# Learning from Substitutions in a Minibinder Against Thioredoxin-like Protein Clot

The target is thioredoxin-like protein Clot from Embryophyta; the sequence shown may be one domain of it.

Target sequence: MGFKKMDASVTNLEEKLAKFEAEAVNHKTNLILFLADVDPATSLSWCPDCVRAEPVIYRKLEEAGEGVSLLRAYVGDKATWRNPQHPWRVDPRFHLTAVPTLLLWHNHSVSARLDDHQAHLPDNISALLASSP

Starting minibinder sequence: NNESESEEEDEEDERLLRILVRMIKWLYRQIALPGFNRRMMYYYDLFIDLYEMVRERLERRRRRRQ

Here is the predicted structure of the unmutated complex.
Amino acid sequence: MGFKKMDASVTNLEEKLAKFEAEAVNHKTNLILFLADVDPATSLSWCPDCVRAEPVIYRKLEEAGEGVSLLRAYVGDKATWRNPQHPWRVDPRFHLTAVPTLLLWHNHSVSARLDDHQAHLPDNISALLASSP
Amino acid sequence: NNESESEEEDEEDERLLRILVRMIKWLYRQIALPGFNRRMMYYYDLFIDLYEMVRERLERRRRRRQ
């Protein structure tokens, strides 16, 4: 992959986000992608929207190259995610409503986002990248 | 006996889980290709739900035997 990637889960997000933000000055574009977990027994994502979106997203980020940093934040299994009190649903930094969600992260906050209806469309990803401050 | 019947149910559920995984993997490949079909995404979600139901049923039956 031509872009930098870091992975986080619900249990270690604060540690990973702190490291991601500390390194953010080294990258033109910093993104957070929220995704459904992959079941370790099957190696399959439980979310078809994530299955659809990921190849398109990675292709676009690879085309954009070394100036891109990506934090992949896994929301947990389907049961964990469906809880309306999921920590990232109630988190004022994210107000997460769906997976996949792709955030443009700037100055410790969300500057733009694509939700699950938008994140699989190449033109939307391109526009998000172009909106980088 | 009841224990033998319970073990037969476990084996049947394990076989069903394998079938469901195969179907989900096939659907995965269809969704990951350009020109996705909305119906395939629906069936993917449905079979994931069925997989989870069968797995949970198997786990509950095994817990009862402990």
């Amino acid at each position: 992959m031509g872009f930098k990637k870091m992975d986080a889960s619900v249990t270690n997000l604060e540690e990973k986000l702190a490291k991601f933000e500390a390194e953010a000055v080294n990258h033109k574009t910093n993104l957070i992608l929220f995704l459904a977990d992959v079941d370790p027994a099957t190696s399959l994502s439980w979310c078809p929207d994530c299955v659809r979106a990921e190849p398109v997203i990675y292709r676009k980020l690879e085309e954009a190259g070394e100036g891109v940093s990506l934090l992949r934040a896994y929301v947990g299994d389907k049961a964990t995610w469906r809880n309306p009190q999921h920590p990232w649903r109630v988190d004022p930094r994210f107000h997460l409503t769906a997976v996949p969600t792709l955030l443009l992260w700037h100055n410790h906050s969300v500057s733009a986002r694509l939700d699950d209806h938008q994140a699989h469309l190449p033109d939307n990803i391109s526009a998000l990248l172009a909106s980088s401050p | 006996n009841n224990e033998s019947e319970s073990e037969e149910e476990d084996e049947e559920d394990e076989r069903l889980l394998r079938i469901l995984v195969r179907m989900i993997k096939w659907l995965y490949r269809q969704i990951a290709l350009p020109g996705f079909n909305r119906r395939m995404m629906y069936y993917y979600d449905l079979f994931i739900d069925l997989y989870e139901m069968v797995r949970e049923r198997l786990e509950r039956r095994r817990r009862r035997r402990q």

Every structure and every outcome below is computed, not measured, and each reported effect rests on how a structure prediction model rates the interface.

## Trial 1: glutamate 52 to tyrosine

The parent sequence, for now the starting design, has an acidic residue at position 52 in the binder's second helix. What happens when a large aromatic residue replaces it?

Prediction: the substitution is tolerated, with predicted binding about unchanged, and the parent sequence stays as it was. Glu52 lies against the target's Lys78. Tyr52 instead hydrogen-bonds to the target's Asp39, while binder Tyr28 loses its contact with target Leu44. The gain and the losses may roughly offset each other.

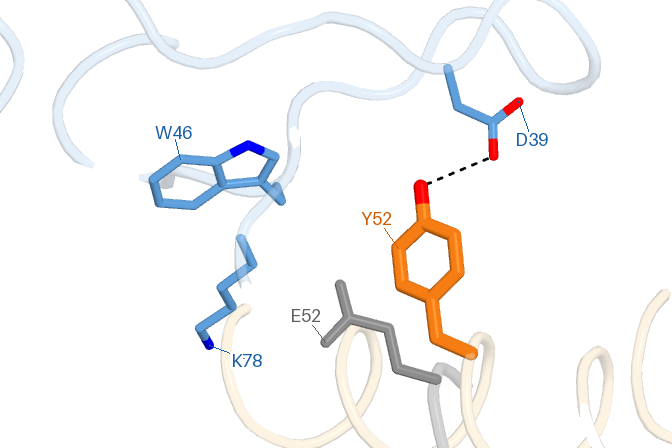
Close-up of glutamate 52 to tyrosine with target residues Asp39, Trp46 and Lys78; the old side chain is gray, the new one orange and the target's residues blue. Only one of the repeated predictions is pictured each time, with dashes for its possible hydrogen bonds; a bond that most other predictions lack is treated as absent in the text.

## Trial 2: phenylalanine 36 to isoleucine

Position 36 sits in the loop between the binder's helices. Does it matter whether the side chain here is aromatic or a smaller aliphatic one?

Prediction: hardly at all. The modelled interface is about as good as before, and the parent sequence is kept. Phe36 rests on the target's Arg52, whereas Ile36 makes no lasting contact with the target. That suggests the Phe36 contact contributes little to the predicted binding.

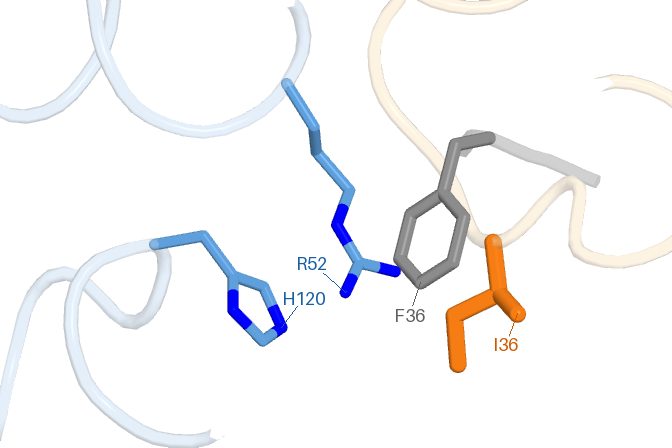
Close-up of phenylalanine 36 to isoleucine with target residues Arg52 and His120.

## Trial 3: isoleucine 48 to tryptophan, with aspartate 49 to phenylalanine

Two neighbors in the second helix change together, and both become large aromatics. How does the target's surface receive them?

Prediction: the pair is damaging, and the parent sequence remains in place. Ile48 touches the target's Trp46, and Asp49 forms a salt bridge with the target's Lys78. With both replaced, the model does not settle on a trustworthy placement, so the new contacts cannot be read. Phenylalanine has no charge to pair with Lys78, which may be part of the cost, but the two substitutions cannot be separated.

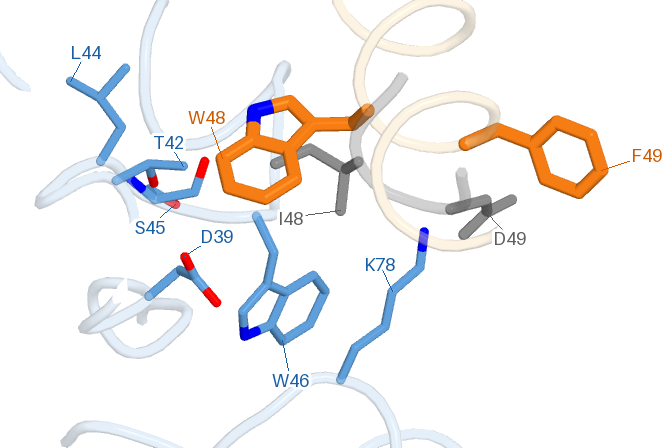
Close-up of isoleucine 48 to tryptophan and aspartate 49 to phenylalanine with target residues Asp39, Thr42, Leu44, Ser45, Trp46 and Lys78.

## Trial 4: isoleucine 31 to methionine

Position 31 lies in the first helix. Can a longer, more flexible hydrophobic side chain stand in for a branched one?

Prediction: not without a cost. Met31 makes a poorer predicted binder, so isoleucine stays in the parent sequence. Ile31 contacts the target's Val51 and Arg52; Met31 keeps Val51 but exchanges Arg52 for Pro48. Binder Phe36 also loses Arg52, and binder Tyr44 loses Val51. The different shape of methionine probably fits less well here, even though it is still hydrophobic.

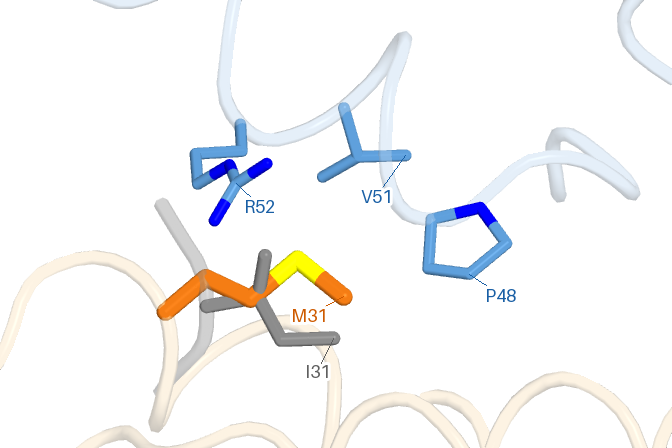
Close-up of isoleucine 31 to methionine with target residues Pro48, Val51 and Arg52.

## Trial 5: isoleucine 48 to glutamate

Position 48 returns, this time changed alone. What if its greasy side chain becomes a negatively charged one?

Prediction: affinity is expected to fall by a large margin, and the parent sequence is unchanged. Ile48 lies against the target's Trp46, a contact between two hydrophobic side chains. The model gives no reliable position for Glu48, so its contacts are unknown. A likely reason for the loss is that a charged group is a poor substitute for a hydrophobic one beside Trp46.

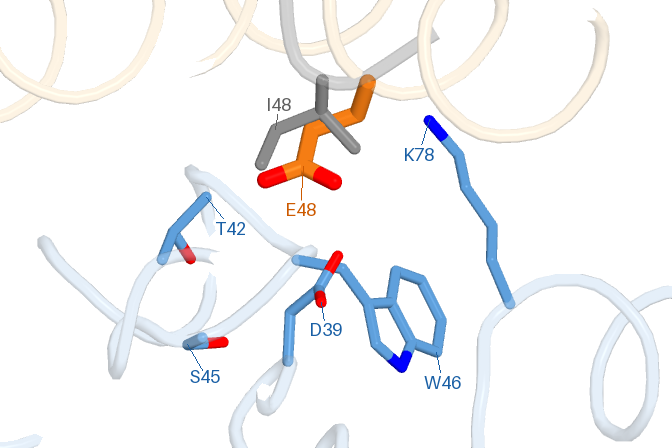
Close-up of isoleucine 48 to glutamate with target residues Asp39, Thr42, Ser45, Trp46 and Lys78.

## Trial 6: alanine 32 to glutamine

Alanine 32, in the first helix, is small. What does a longer, polar but uncharged side chain do in its place?

Prediction: the substitution is strongly advantageous, and Gln32 is carried forward into the parent sequence. Ala32 only grazes the target's Val51. Gln32 reaches further, hydrogen-bonding to the backbone of Val51 and touching both Val51 and the target's Pro55. Two contacts disappear elsewhere, binder Tyr28 with Leu44 and binder Glu52 with Lys78, but the added reach and polarity plausibly outweigh them.

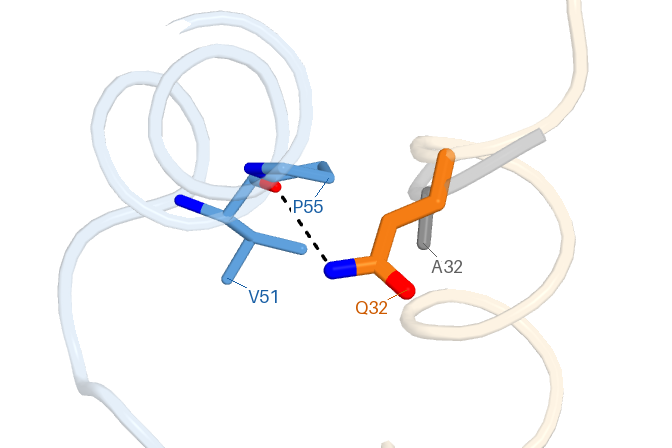
Close-up of alanine 32 to glutamine with target residues Val51 and Pro55.

## Trial 7: isoleucine 24 to tyrosine

With Gln32 now in the parent sequence, attention moves to position 24, one helical stretch earlier. Is there room for an aromatic ring?

Prediction: the modelled interface deteriorates badly, and isoleucine is retained. The listed contacts do not reveal why: Ile24 and Tyr24 both touch the target's Leu44, and binder Tyr28 even regains its own contact there. Binder Glu52 does come close to the target's Asp39, which has the same charge. The extra bulk of tyrosine may be hard to accommodate.

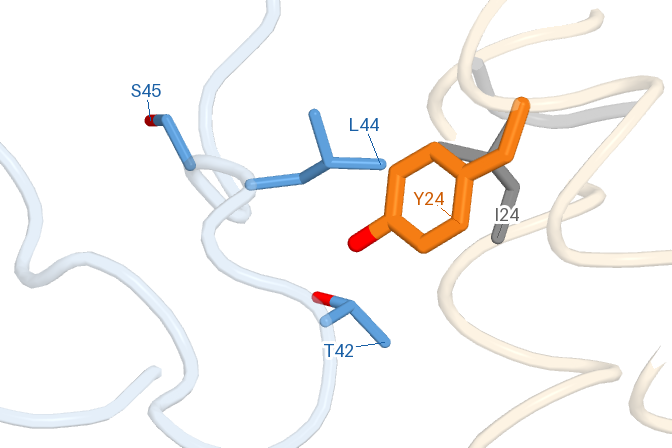
Close-up of isoleucine 24 to tyrosine with target residues Thr42, Leu44 and Ser45.

## Trial 8: isoleucine 31 to alanine

Methionine has been tried at position 31. What about cutting the side chain back instead?

Prediction: predicted binding is reduced, and the parent sequence keeps Ile31. Ala31 still meets the target's Val51 but no longer reaches Arg52, and binder Gln32 loses its packing against Val51. Alanine is hydrophobic but small, so it probably leaves part of the surface uncovered.

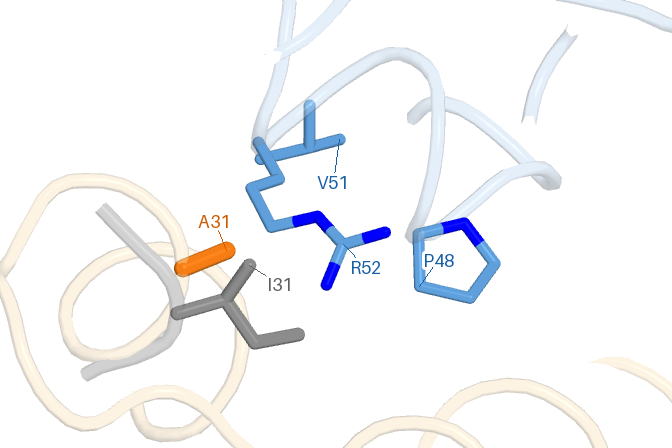
Close-up of isoleucine 31 to alanine with target residues Pro48, Val51 and Arg52.

## Trial 9: glutamine 32 to methionine

Methionine is similar in length to glutamine but cannot hydrogen-bond in the same way. Is length alone enough at position 32?

Prediction: apparently not in this setting. Met32 is a poorer predicted binder, and Gln32 stays. Both side chains touch the target's Val51 and Pro55, but only glutamine hydrogen-bonds to the Val51 backbone. Elsewhere, binder Tyr28 gains Leu44 while binder Ile24 loses it. The missing hydrogen bond is the likeliest reason for the decline.

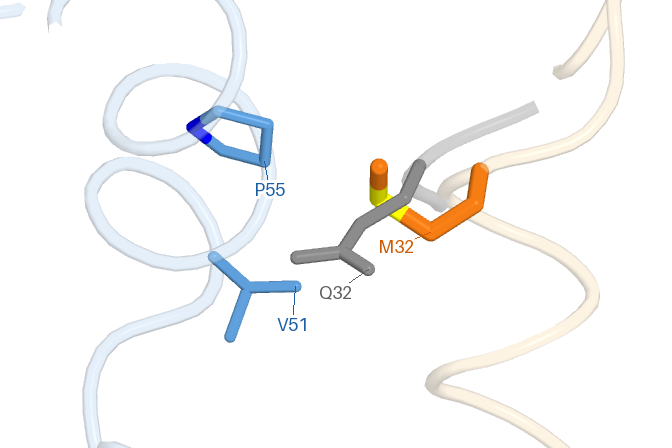
Close-up of glutamine 32 to methionine with target residues Val51 and Pro55.

## Trial 10: tyrosine 44 to leucine

Tyrosine 44 belongs to the second helix. How does the interface respond if it gives up both its ring and its hydroxyl?

Prediction: the substitution is damaging, so the parent sequence does not change. Tyr44 hydrogen-bonds to the backbone of the target's Ser45 and touches Ser45, Pro48 and Val51; Leu44 retains only Pro48. Several binder contacts shift too: Lys25 gains a hydrogen bond to the backbone of Thr42, while Asp45 loses its salt bridge with Lys78. Leucine cannot replace the hydroxyl's hydrogen bond, which may explain much of the loss.

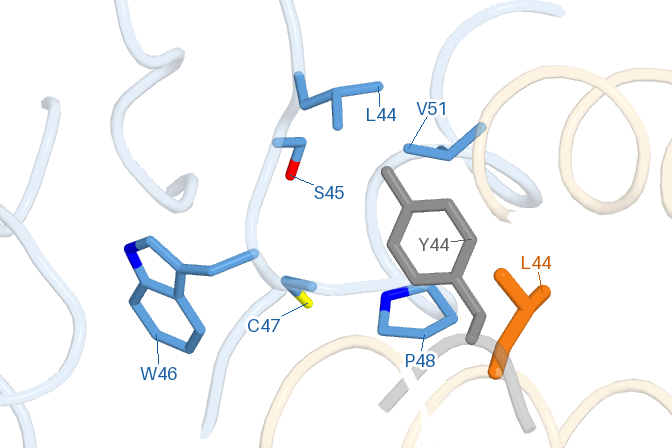
Close-up of tyrosine 44 to leucine with target residues Leu44, Ser45, Trp46, Cys47, Pro48 and Val51.

## Trial 11: isoleucine 31 to glutamine, with glutamine 32 to glutamate

Here the first helix takes a polar residue at 31 and an acidic one at 32. Can the target accept both?

Prediction: this pair is expected to reduce affinity greatly, and neither substitution is kept. Before the change, Ile31 covers the target's Val51 and Arg52, and Gln32 holds the Val51 backbone while touching Val51 and Pro55. Afterward, neither new side chain has a dependable modelled position. Losing the hydrophobic residue at 31 may contribute, but the pair does not show how the blame is shared.

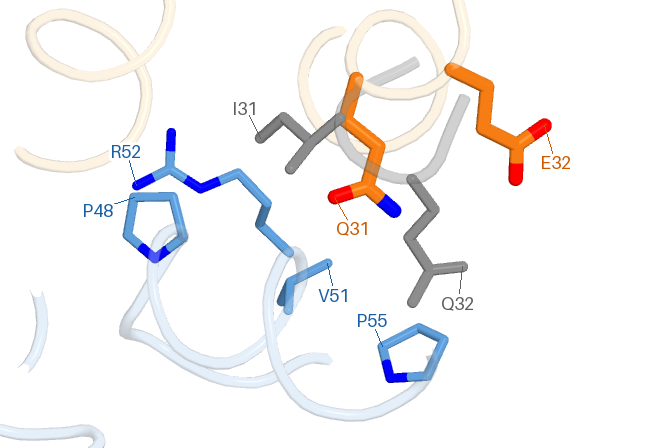
Close-up of isoleucine 31 to glutamine and glutamine 32 to glutamate with target residues Pro48, Val51, Arg52 and Pro55.

## Trial 12: isoleucine 31 to serine

Now position 31 changes by itself, to a side chain both small and polar. What follows?

Prediction: predicted binding drops sharply, and Ile31 remains in the parent sequence. The contacts of Ile31 with the target's Val51 and Arg52 have no readable replacement, because the model is unsure where Ser31 lies. Serine offers little hydrophobic surface, a plausible reason for the large loss.

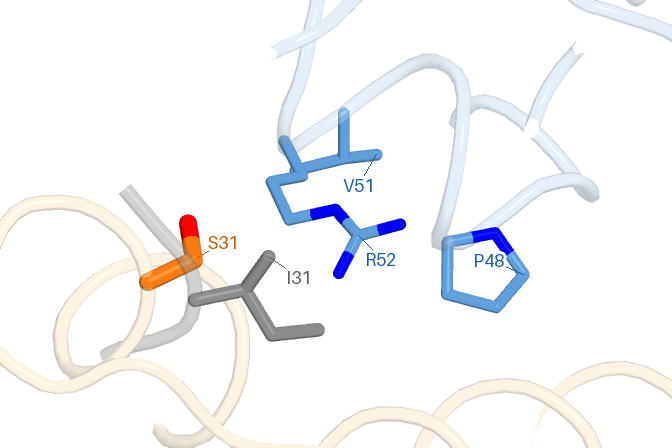
Close-up of isoleucine 31 to serine, with the variant laid onto the earlier design's pose, and target residues Pro48, Val51 and Arg52.

## Trial 13: tyrosine 44 to phenylalanine

Phenylalanine keeps the ring of tyrosine 44 and drops only the hydroxyl. How much does that one group matter?

Prediction: a great deal. The modelled interface is far worse, and tyrosine is kept. Phe44 cannot make the side-chain hydrogen bond that Tyr44 forms with the Ser45 backbone of the target, which is a likely cause. No confident placement is available for Phe44, however, and the contacts do not explain why it fares worse than leucine did.

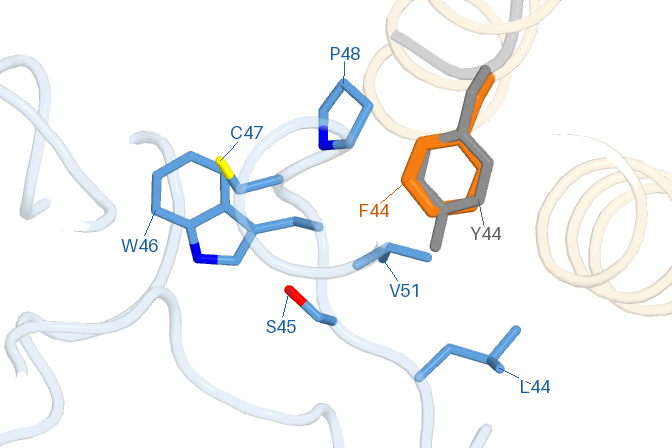
Close-up of tyrosine 44 to phenylalanine with target residues Leu44, Ser45, Trp46, Cys47, Pro48 and Val51.

## Trial 14: tyrosine 28 to histidine, with methionine 41 to leucine

This trial touches both helices at once: position 28 in the first and 41 in the second. Do a smaller aromatic and a branched aliphatic residue suit the target?

Prediction: together they are advantageous, and both enter the parent sequence beside Gln32. His28 keeps the contact Tyr28 had with the target's Val51. Leu41 keeps Pro48 but gives up the contacts Met41 made with Asp49 and Arg52. Binder Arg38 also comes near Arg52, a pairing of like charges. The contacts alone do not account for the gain, nor can it be assigned to either substitution.

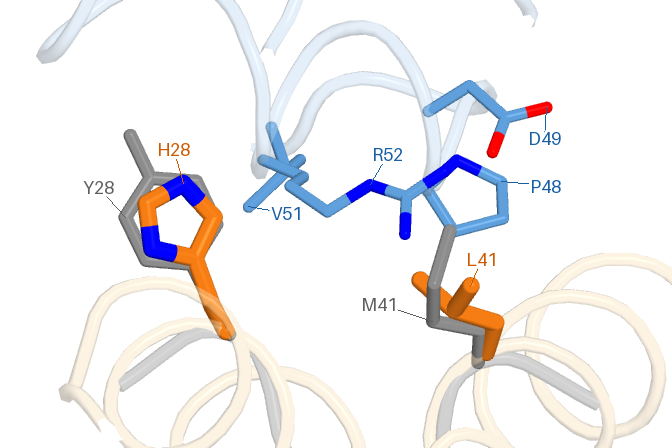
Close-up of tyrosine 28 to histidine and methionine 41 to leucine with target residues Pro48, Asp49, Val51 and Arg52.

## Trial 15: glutamine 32 to leucine, with glutamate 52 to tyrosine

Position 32 turns hydrophobic again, while tyrosine returns at 52. Does the combination shift the balance?

Prediction: it is tolerated, with no clear change, and the parent sequence stands. Leu32 touches the target's Val51 but loses Pro55 and the hydrogen bond to the Val51 backbone. Tyr52 gains a hydrogen bond to the target's Asp39, where Glu52 had only slight contact with Trp46 and Lys78. That new bond may compensate for the lost one, though the paired design cannot confirm it.

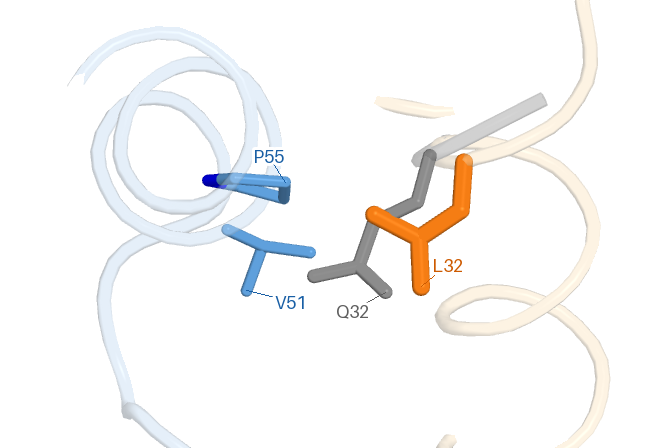
Close-up of glutamine 32 to leucine, from the trial that also changes position 52, with target residues Val51 and Pro55.

## Trial 16: arginine 55 to serine

Arginine 55 sits toward the end of the second helix. What is lost when its long, positively charged side chain becomes a short, neutral one?

Prediction: enough to make a poorer predicted binder, so Arg55 is retained. It forms a salt bridge with the target's Asp39, and Ser55 has no lasting contact at all. Binder Asp49 gains a salt bridge with the target's Arg82, and binder Tyr51 meets Ala41, yet these do not rescue the result. The lost charge pairing is the probable reason.

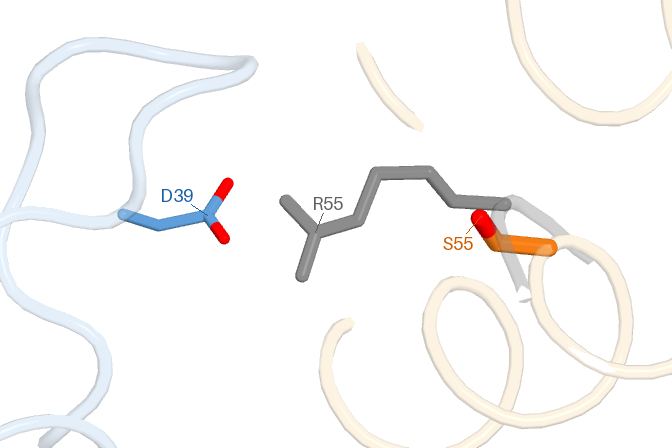
Close-up of arginine 55 to serine with target residue Asp39.

## Trial 17: glutamate 52 to arginine

Position 52 now has its charge reversed. Will the surrounding target residues object?

Prediction: no clear objection appears. Predicted binding is unchanged within the doubt of the comparison, and Glu52 stays. Glu52 has only slight contact with the target's Trp46 and Lys78, while Arg52 of the binder lies near Lys78 and Arg82, both also positive. One might expect repulsion, but the outcome suggests this position has little influence.

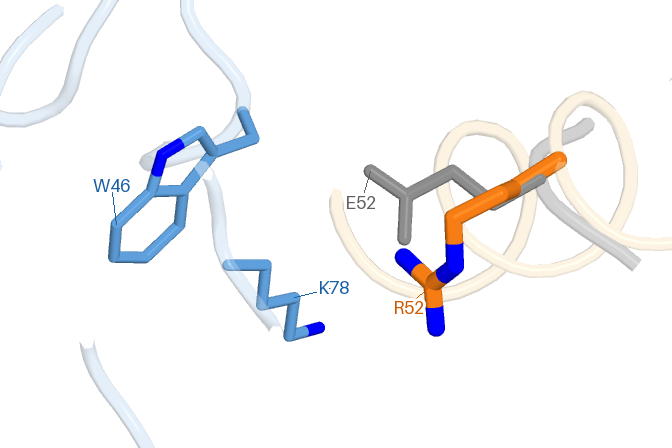
Close-up of glutamate 52 to arginine with target residues Trp46 and Lys78.

## Trial 18: histidine 28 to methionine

Position 28 has held tyrosine and then histidine. Does a flexible hydrophobic side chain do any better?

Prediction: it does about equally well, and His28 stays in the parent sequence. Met28 keeps the target's Val51 and adds Leu44. Binder Val21 gains Thr42, while binder Tyr44 loses its packing against Ser45. These small exchanges may cancel out.

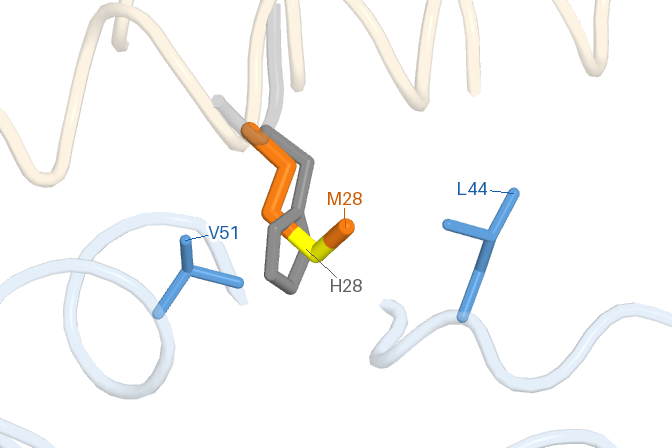
Close-up of histidine 28 to methionine with target residues Leu44 and Val51.

## Trial 19: isoleucine 24 to leucine

Leucine and isoleucine have the same size and differ only in branching. Can so small a change at position 24 register?

Prediction: yes, the modelled interface improves, and Leu24 is carried forward. Both residues touch the target's Leu44, and binder Tyr44 loses its packing against Ser45, so the contacts do not explain the gain. Leucine's different branching may simply fit better.

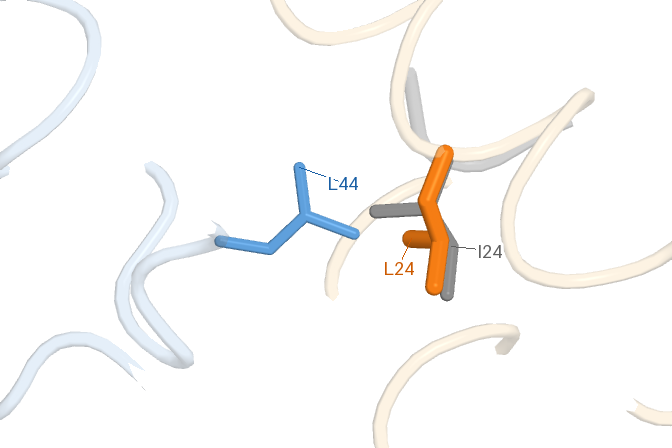
Close-up of isoleucine 24 to leucine with target residue Leu44.

## The final design

The best design overall is the last parent sequence, combining leucine 24, histidine 28, glutamine 32 and leucine 41. It is predicted to be a far better binder than the starting design.

Final minibinder sequence: NNESESEEEDEEDERLLRILVRMLKWLHRQIQLPGFNRRMLYYYDLFIDLYEMVRERLERRRRRRQ

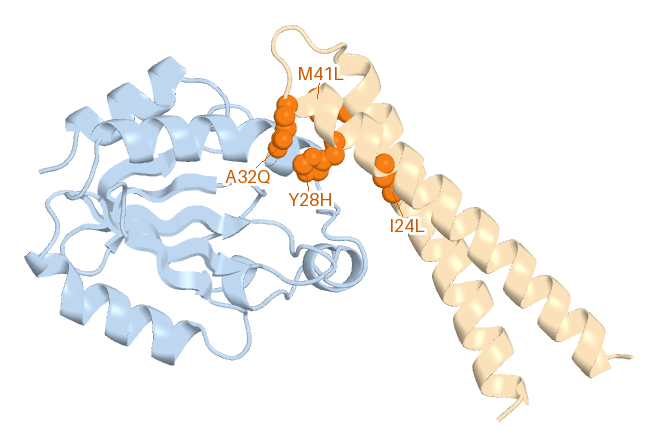
The whole final complex, with the target pale blue, the binder pale orange and the side chains that differ from the start shown as orange spheres.

## What this target wants from a binder

The predictions favor a first helix that sets hydrophobic side chains against the target's Leu44, Val51 and Arg52. Isoleucine is the best choice tried at 31; methionine, alanine and serine all fare worse there. At 24, leucine is favored over isoleucine, and tyrosine is best avoided. Position 28 is more permissive, accepting histidine or methionine.

At 32, glutamine is strongly favored over alanine, probably through its reach to the Val51 backbone. Methionine is worse, although leucine breaks even when paired with tyrosine 52, so the hydrogen bond may not be indispensable.

In the second helix, the predictions favor keeping tyrosine 44 with its hydroxyl, a hydrophobic residue rather than glutamate at 48 beside the target's Trp46, and arginine 55 opposite Asp39. Leucine 41 arrived together with histidine 28, so its own value is uncertain. Aspartates 45 and 49 pair with the target's Lys78 and look worth keeping, but 45 was never changed and 49 only alongside 48.

Positions 36 and 52 tolerate the changes tried, making them lower priorities for preserving the interface.